# Nanobody design against a DUF72 domain-containing protein from Oceanithermus

Target sequence: MELYLGTGGFSYPYWKGVFYPPGLKPSDYLWHYARHFNAVEVNASFYHVPTARTFAGMLERSGGRVRFAVKVHRSVTHARDATDGVYARLFEATRPLAEAGVLGPFVAQFPYGFHRTPKNRRYLLEVARRFEGHTLAVELRHDSWARDPVWNAFRELGLVWVSADYPPLAGLPQSGLVATAPVAYLRLMGRNAAKWWDHEEREERYDYLYTPEELRPYVRALAERAGELREAWVVFHNTPRGQALVNLGTFKDLLEELGLEAAIVPPRPG

Starting nanobody (both chains are numbered sequentially, with no antibody numbering scheme): EVQLVESGGGLVQAGGSLRLSCVASGIDIKRGILAWYRQPPGNERDWVATILHRSTFLADSVKGRFTVSRDNAKNTLYLQMNSLEPEDTATYYCWDNIQRIWGQGTLVTVSS

Modelled complex:
């Protein structure tokens, strides 16, 4: 089992004096990040699909040390009116990463309002078909999806179920780590129940610091599945104030306690 | 609830050494993002060093001379300052980036 540990995004000005030296230019953030982490989920692609030149630049700045998960554009998951051109642009843009062997899963995160209905099931199957030949991780935020028949369908289709950690609120899945493919994908959103739905700024939703006790069940679940997984992604989204960076360290410490530190792929080369 | 108390400042000759301590209460420093800042007389606070998990980061002006570390059993952050220069004269502050709390500061004066 290969472990990929990282954050959702890396270009945060509020990491200055925390993770980035104050004099470090934003254009050098990924270079710096790549010295400490082997994975990142690119979330900017949700709003605008970057060009192949942009992804090639990320490959260059990271020195090939980082694998990149890529979030699927919102027209696929949220508006659900994506054209063939959106899919073609996404695959064309990420080709430099694929050719270099550093392209991770595509991550299709559906909104809370996307419930398990016959129409939405058919739509999800069409999205899965569009990603044939690629690794597609799917995050479904309504608990109507978090059921054995859905996980079995994911196994049949070779889809990665995104195991997302949410606050314990009605309607949100609380399934823990669920493996539906040789790739597992864990997204740690933070457990800020007070601000998940009711916030003035979107960042407040993710303003949370996990304890070791909250993370330990995920580390144990990975240990139990180490023989059946080819790779696992652990992506922290609780980025406000640098909390995701601390929790990456906590997660690594817990892996070491279980003798799993050797599974963490060193930043390439090295 | 969270408190940071610096100590170890004083008067030292150029070329000398000091170790500053920052004792934390109300937080487990192993899980924190702890930093040292310094404020030279009449100037703004400047970043000196950060410790985050097992990684340390230092300002260019102090690289090779200063080391940041922690003792988890004592819940204490340290700044080891070697080869001190008169421009290192400042009040040194401990900072918790998660709680956004400053300590009271400790004065370091480096005489020529």
């Amino acid at each position: 089992m290969e472990l990929y540990l990282g954050t959702g995004g890396f270009s945060y000005p509020y990491w200055k004096g925390v993770f980035y030296p104050p004099g470090l230019k934003p254009s050098d953030y990924l270079w710096h990040y790549a010295r400490h982490f082997n994975a990142v989920e690119v979330n900017a692609s949700f709003y605008h699909v970057p060009t192949a030149r942009t992804f090639a630049g990320m490959l260059e700045r990271s020195g090939g040390r980082v694998r990149f998960a890529v979030k699927v554009h919102r027209s696929v998951t949220h508006a659900r009116d994506a054209t063939d051109g959106v899919y073609a642009r996404l695959f064309e843009a990420t080709r430099p990463l694929a050719e270099a062997g550093v392209l991770g899963p595509f991550v299709a995160q559906f909104p809370y309002g996307f419930h398990r209905t016959p129409k939405n099931r058919r739509y999800l199957l069409e999205v899965a078909r569009r990603f044939e030949g690629h690794t597609l991780a799917v995050e479904l935020r309504h608990d109507s999806w978090a059921r054995d028949p859905v996980w079995n369908a994911f196994r049949e289709l070779g889809l990665v179920w995104v195991s997302a950690d949410y606050p314990p609120l009605a309607g949100l899945p609380q399934s823990g780590l669920v493996a539906t493919a040789p790739v597992a994908y864990l997204r740690l959103m933070g457990r800020n129940a007070a601000k998940w739905w009711d916030h003035e700024e979107r960042e407040e939703r993710y303003d949370y610091l996990y304890t070791p006790e909250e993370l330990r069940p995920y580390v144990r679940a990975l240990a139990e599945r180490a023989g059946e997984l080819r790779e696992a992604w652990v992506v922290f989204h609780n980025t406000p104030r640098g909390q995701a960076l601390v929790n990456l360290g906590t997660f690594k410490d817990l892996l070491e306690e279980l003798g799993l530190e050797a599974a963490i792929v060193p930043p390439r080369p090295g | 609830e969270v408190q940071l108390v610096e100590s170890g400042g004083g008067l030292v000759q150029a070329g000398g050494s000091l170790r500053l301590s920052c004792v934390a209460s109300g937080i487990d420093i192993k899980r924190g993002i702890l930093a040292w800042y310094r404020q030279p007389p009449g100037n703004e606070r400047d970043w000196v060093a950060t410790i985050l998990h097992r990684s340390t980061f230092l300002a260019d002006s102090v690289k090779g001379r200063f080391t940041v570390s922690r003792d988890n059993a004592k819940n204490t952050l340290y700044l080891q300052m070697n080869s001190l220069e008169p421009e290192d004269t400042a009040t040194y502050y401990c900072w918790d980036n998660i709680q956004r709390i400053w300590g009271q500061g400790t004065l370091v004066t480096v005489s020529s």

All structures and binding changes described here are computed predictions, not laboratory measurements.

## 1. Arginine 54 to proline

In the binder's CDR2, Arg54 forms salt bridges with the target's helical residues Asp253 and Glu256. Replacing it with proline is predicted to be tolerated, and the starting design remains the incumbent. Proline loses the salt bridges and only grazes target Gly249, while binder Leu52 gains contact with target Phe19. The charge pairing seems dispensable, perhaps because water competes for it.

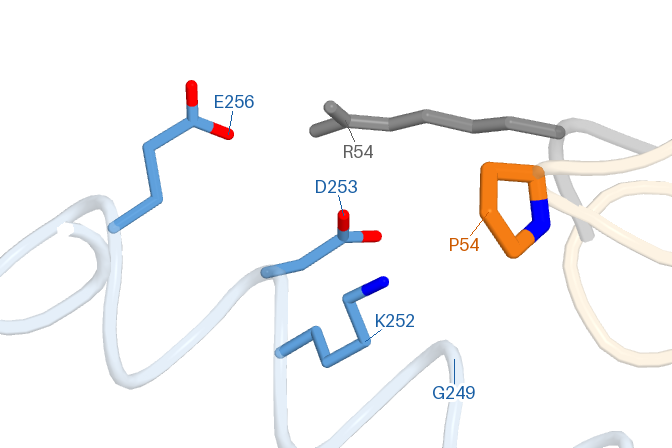
Arginine 54 to proline near target Gly249, Asp253 and Glu256, with the old side chain gray, the new one orange and target residues blue. Here and below, any dashes link polar atoms that lie close in one sampled model; the text follows the consensus of the predictions, so the two can differ.

## 2. Isoleucine 33 to valine

CDR1's Ile33 rests against target Val18, Gly242 and Val246. With valine, predicted affinity holds about level, and the incumbent stays. The shorter side chain reaches only Val18, suggesting that the other contacts add little.

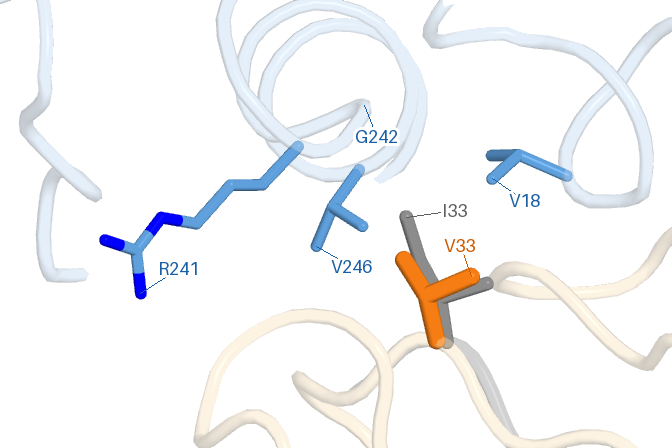
Isoleucine 33 to valine, with target Val18, Gly242 and Val246.

## 3. Threonine 50 to phenylalanine, isoleucine 98 to histidine

Thr50 in CDR2 touches target Val18 and hydrogen-bonds to the Gly17 backbone. Ile98 in CDR3 lies against target Leu209 and Gln243, its own backbone bonded to Arg241. This variant comes out far behind in the prediction.

Phe50 spreads along the target loop from Gly17 to Tyr20 but cannot supply threonine's hydrogen bond. His98 retains the old contacts and adds a bond to Gln243. Trading a small polar residue for a bulky ring may be the problem, though neither mutation is tested alone.

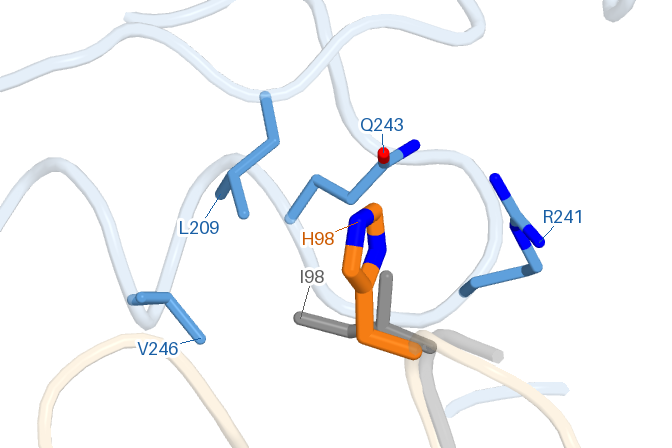
Isoleucine 98 to histidine, with target Leu209, Arg241 and Gln243.

## 4. Glycine 32 to serine, arginine 54 to lysine

CDR1's Gly32 only brushes target Val246, while Arg54 pairs with Asp253 and Glu256. Predicted affinity rises, and this variant becomes the incumbent, carrying both mutations forward.

Ser32 remains marginal to the interface, and Lys54 keeps the same salt bridges. Binder Ile98 exchanges its contact with target Leu209 for one with Arg241, and binder Arg31 leaves target Pro212. Serine might steady the loop, being less flexible than glycine, but the contacts offer no clear explanation and neither mutation can be credited separately.

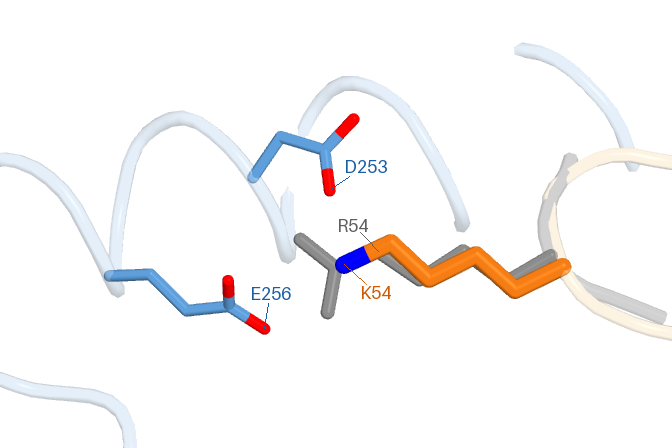
Arginine 54 to lysine, with target Asp253 and Glu256.

## 5. Isoleucine 98 to valine

The binder's Ile98 now nestles against target Arg241 and Gln243. Shortening it to valine is expected to reduce affinity, so the incumbent stands. The backbone hydrogen bond to Arg241 survives, but the side chain no longer reaches either residue. Isoleucine's extra carbon probably provides useful packing here.

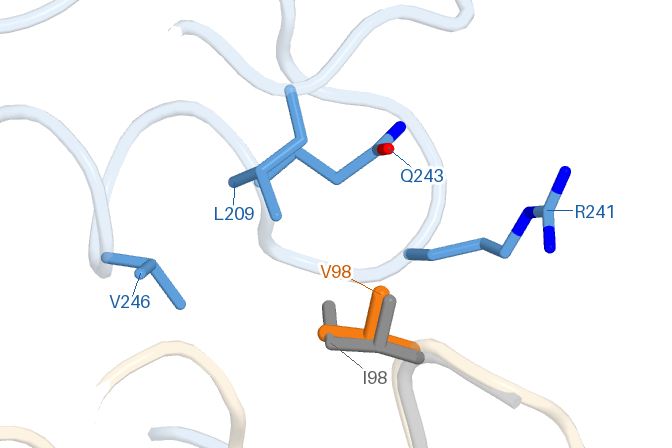
Isoleucine 98 to valine, with target Arg241 and Gln243.

## 6. Leucine 52 to phenylalanine

Leu52 in CDR2 bridges the target's loop residue Val18 and helical Leu245. The phenylalanine variant is predicted to bind far worse. Its ring keeps Leu245 but trades Val18 for Phe19, and binder Lys54 loses its salt bridge to Asp253. Both side chains are hydrophobic, so shape is the likely issue: a broad, flat ring may unsettle a site that leucine fits.

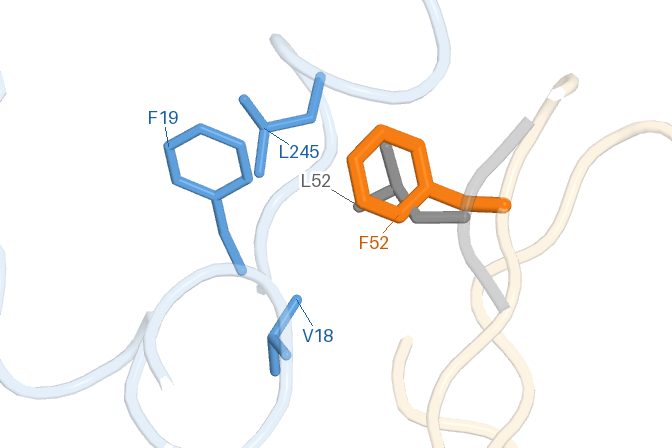
Leucine 52 to phenylalanine, with target Val18, Phe19 and Leu245.

## 7. Leucine 52 to threonine, isoleucine 98 to tyrosine

These mutations replace the binder's aliphatic contacts with target Val18 and Leu245 in CDR2, and with Arg241 and Gln243 in CDR3. Together they are predicted to be severely damaging. The model cannot place this variant reliably, so its contacts are unknown. Threonine may underfill one site and tyrosine crowd the other, but either could be responsible.

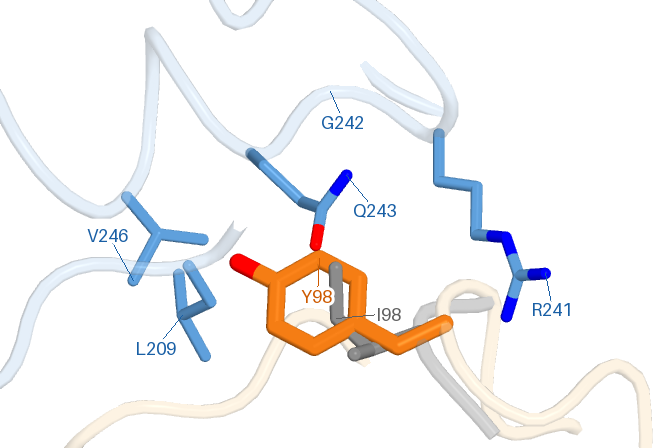
Isoleucine 98 to tyrosine, laid onto the earlier design's pose, with target Leu209, Arg241 and Gln243.

## 8. Arginine 31 to tryptophan, asparagine 97 to lysine

In the incumbent, CDR1's Arg31 hydrogen-bonds to the target's Tyr210 backbone and touches Thr211. CDR3's Asn97 bonds to the backbone of target Arg241 and contacts Val18. Predicted affinity falls steeply with the two mutations.

Trp31 lies against Pro212 and Thr250 instead, and Lys97 keeps only Val18. Each gives up a hydrogen bond to the target backbone, which plausibly contributes, and lysine also brings positive charge toward Arg241.

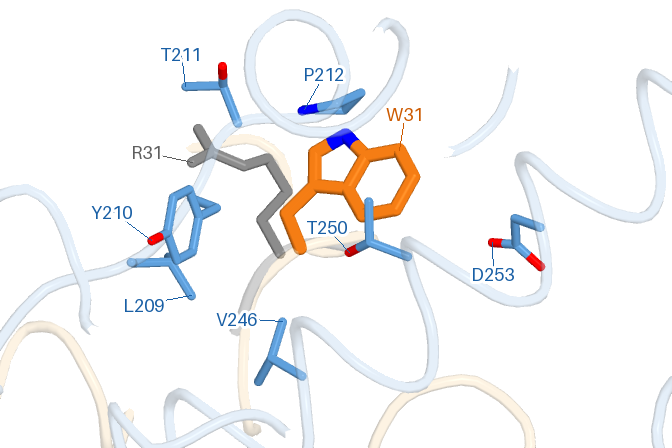
Arginine 31 to tryptophan, with target Tyr210, Thr211, Pro212 and Thr250.

## 9. Serine 32 to aspartate, asparagine 97 to arginine

Binder Ser32 skims target Val246, and Asn97 links Val18 with the Arg241 backbone. The variant is expected to reduce affinity sharply.

Asp32 gains no partner for its charge. Arg97 bonds to the backbone of target Tyr14 instead, touching Val18 and the like-charged Arg241. Binder Arg31 also loses Tyr210 and Thr211, and Lys54 loses Asp253. The disturbance is widespread, and its source cannot be assigned to one mutation.

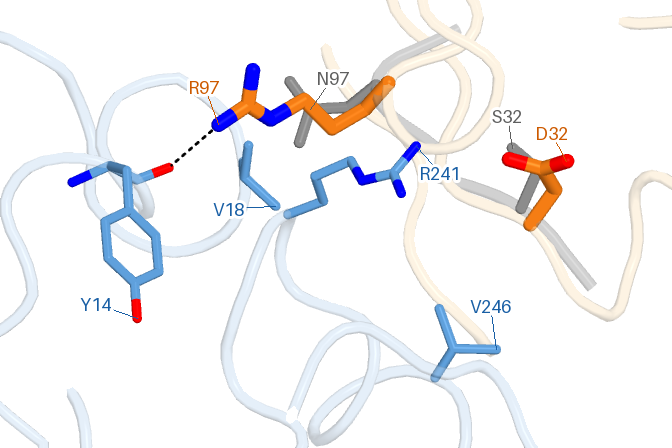
Serine 32 to aspartate and asparagine 97 to arginine, with target Tyr14, Val18, Arg241 and Val246.

## 10. Arginine 100 to aspartate

CDR3's Arg100 sits close to target Arg241, putting like charges side by side. With aspartate, the design comes out behind in the prediction. No salt bridge appears: Asp100 makes no lasting contact with the target, and binder Ile98 loses its packing against Arg241. Aspartate may be too short to exploit the opposite charge, whereas arginine's long side chain may help support its neighbors.

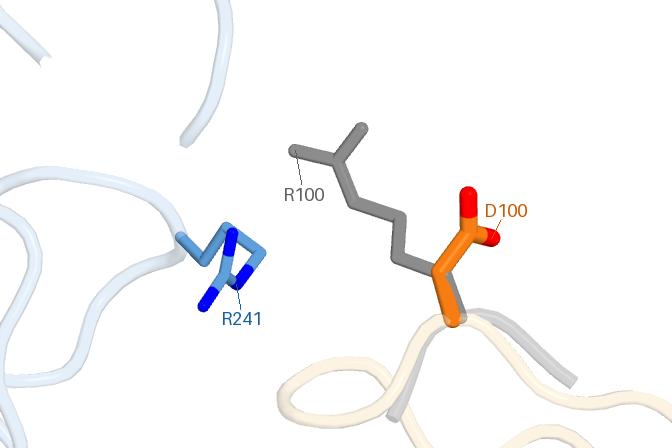
Arginine 100 to aspartate, with target Arg241.

## 11. Threonine 50 to lysine, histidine 53 to asparagine

Binder Thr50 holds the target loop at Gly17 and Val18. Further along CDR2, His53 lies against the target helix, hydrogen-bonding to Asp253 and the Gly249 backbone. The prediction puts this variant far behind the incumbent.

Lys50 bonds to the backbones of Gly17 and Val18, but Asn53 abandons histidine's partners for the Leu245 backbone. Binder Trp47 loses target Pro21, and Phe57 loses Phe19 and His32. A weaker hold on the helix and crowding at the loop are both possible causes.

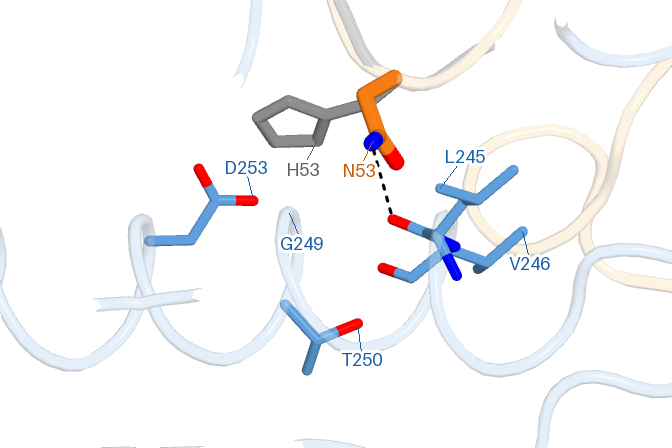
Histidine 53 to asparagine, with target Leu245, Gly249 and Asp253.

## 12. Asparagine 97 to tyrosine

This mutation alters only the CDR3 residue that touches target Val18 and bonds to the Arg241 backbone. It is predicted to be damaging. Tyr97 contacts Gly17 and Val18 and bonds to the Gly17 backbone instead, while binder Ile98 loses its packing against Arg241. Lysine, arginine and tyrosine all forfeit the original hydrogen bond, suggesting that asparagine's short reach suits this spot.

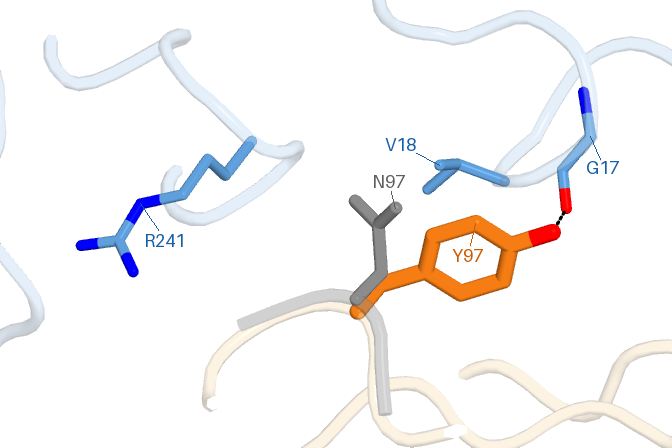
Asparagine 97 to tyrosine, with target Gly17, Val18 and Arg241.

## 13. Serine 32 to asparagine, phenylalanine 57 to valine

Binder Ser32 has only a glancing contact with target Val246, whereas CDR2's Phe57 meets the rings of target Phe19, His32 and His36. Predicted affinity falls a long way.

Asn32 remains peripheral, and Val57 leaves the aromatic cluster for Pro21, which binder Trp47 no longer touches. Losing the ring is a plausible cause, but binder Arg31 also lets go of Tyr210 and Thr211, so the CDR1 mutation may contribute.

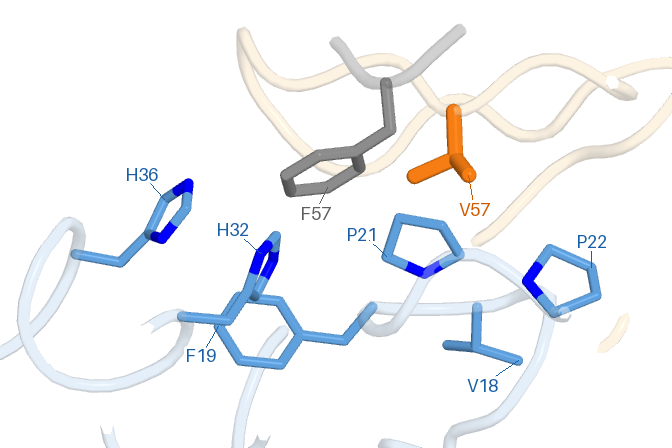
Phenylalanine 57 to valine, with target Phe19, Pro21, His32 and His36.

## 14. Serine 55 to threonine

Ser55 in CDR2 just grazes target His36. Threonine is predicted to be tolerated, with no clear gain, and is not carried forward. It makes the same faint contact, although binder Leu52 picks up target Phe19 and Val246. An extra methyl group seems to add too little reach to matter.

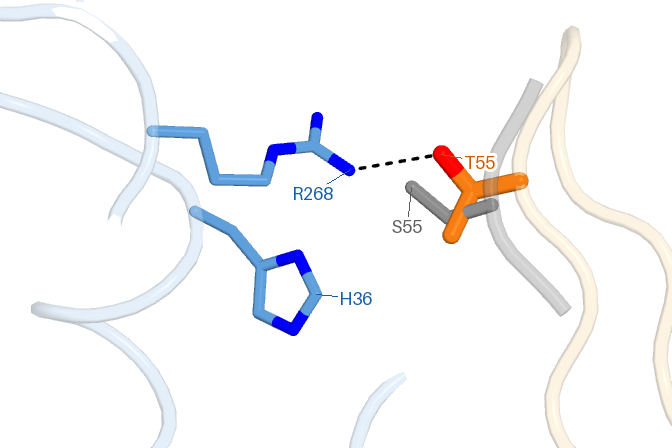
Serine 55 to threonine, with target His36 and Arg268.

## 15. Phenylalanine 57 to proline

Here the binder ring contacting target Phe19, His32 and His36 is replaced by itself. The variant is predicted to bind worse. Pro57 finds no stable partner, and binder Lys54 loses its salt bridge to Asp253. Together with the valine variant, this suggests that the cluster needs a large side chain, though proline may also distort the backbone.

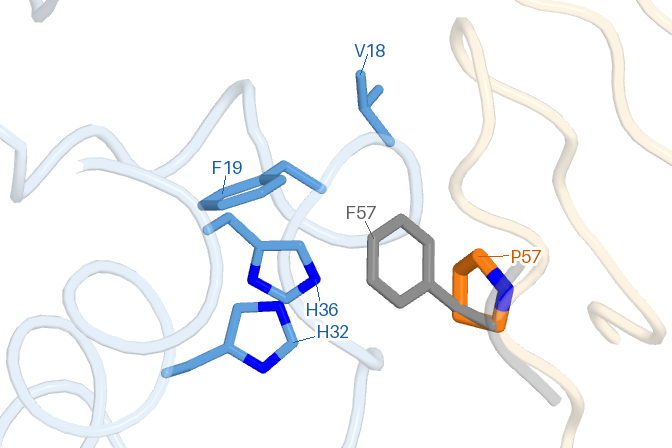
Phenylalanine 57 to proline, with target Phe19, His32 and His36.

## 16. Serine 55 to methionine

Binder Ser55 still sits at the fringe of target His36. Methionine is expected to enhance affinity, and this variant becomes the incumbent. Met55 settles against Phe19 and His36, beside Phe57, while binder Asn97 loses its contact with Val18. Methionine's long, flexible, sulfur-containing side chain suits aromatic surfaces and probably fills space that serine and threonine cannot reach.

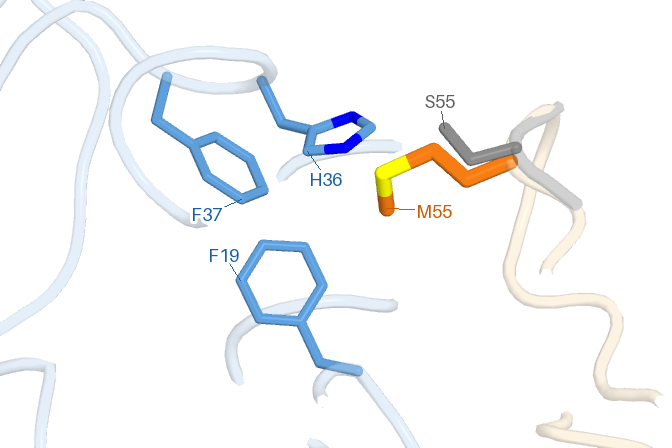
Serine 55 to methionine, with target Phe19, His36 and Phe37.

## The resulting design

The best design overall combines glycine 32 to serine, arginine 54 to lysine and serine 55 to methionine. It is predicted to bind far better than the starting nanobody, and its interface is modelled with confidence.

Final sequence: EVQLVESGGGLVQAGGSLRLSCVASGIDIKRSILAWYRQPPGNERDWVATILHKMTFLADSVKGRFTVSRDNAKNTLYLQMNSLEPEDTATYYCWDNIQRIWGQGTLVTVSS

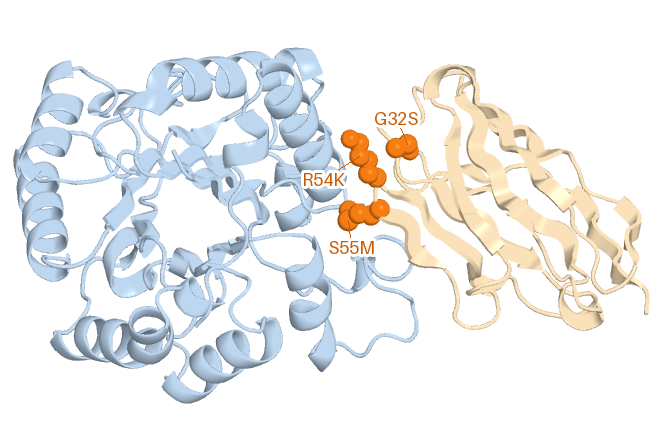
The final complex, with the target pale blue, the binder pale orange and side chains that differ from the start as orange spheres.

## What this target wants from a binder

The predictions favor well-fitted hydrophobic side chains in CDR2: leucine at 52 between target Val18 and Leu245, and methionine at 55 with phenylalanine at 57 against the aromatic patch around Phe19 and His36. Near target Arg241, they favor CDR3's compact Asn97 for its hydrogen bond, Ile98 for its reach and Arg100 despite its charge.

Binder Arg31, Thr50 and His53 hydrogen-bond to the target backbone and look worth keeping, although they are only mutated in pairs. Framework Trp47 covers target Pro21 and Pro22 but is untested. Ser32 and Lys54 are favored together, while valine at 33 and proline at 54 are each predicted to be tolerated in the starting design.

The predictions argue against a ring at 52, bulky replacements at 97, a shorter side chain at 98, aspartate at 100 and removal of the ring at 57. They favor extending a peripheral side chain onto nearby target surface while preserving the existing hydrogen bonds.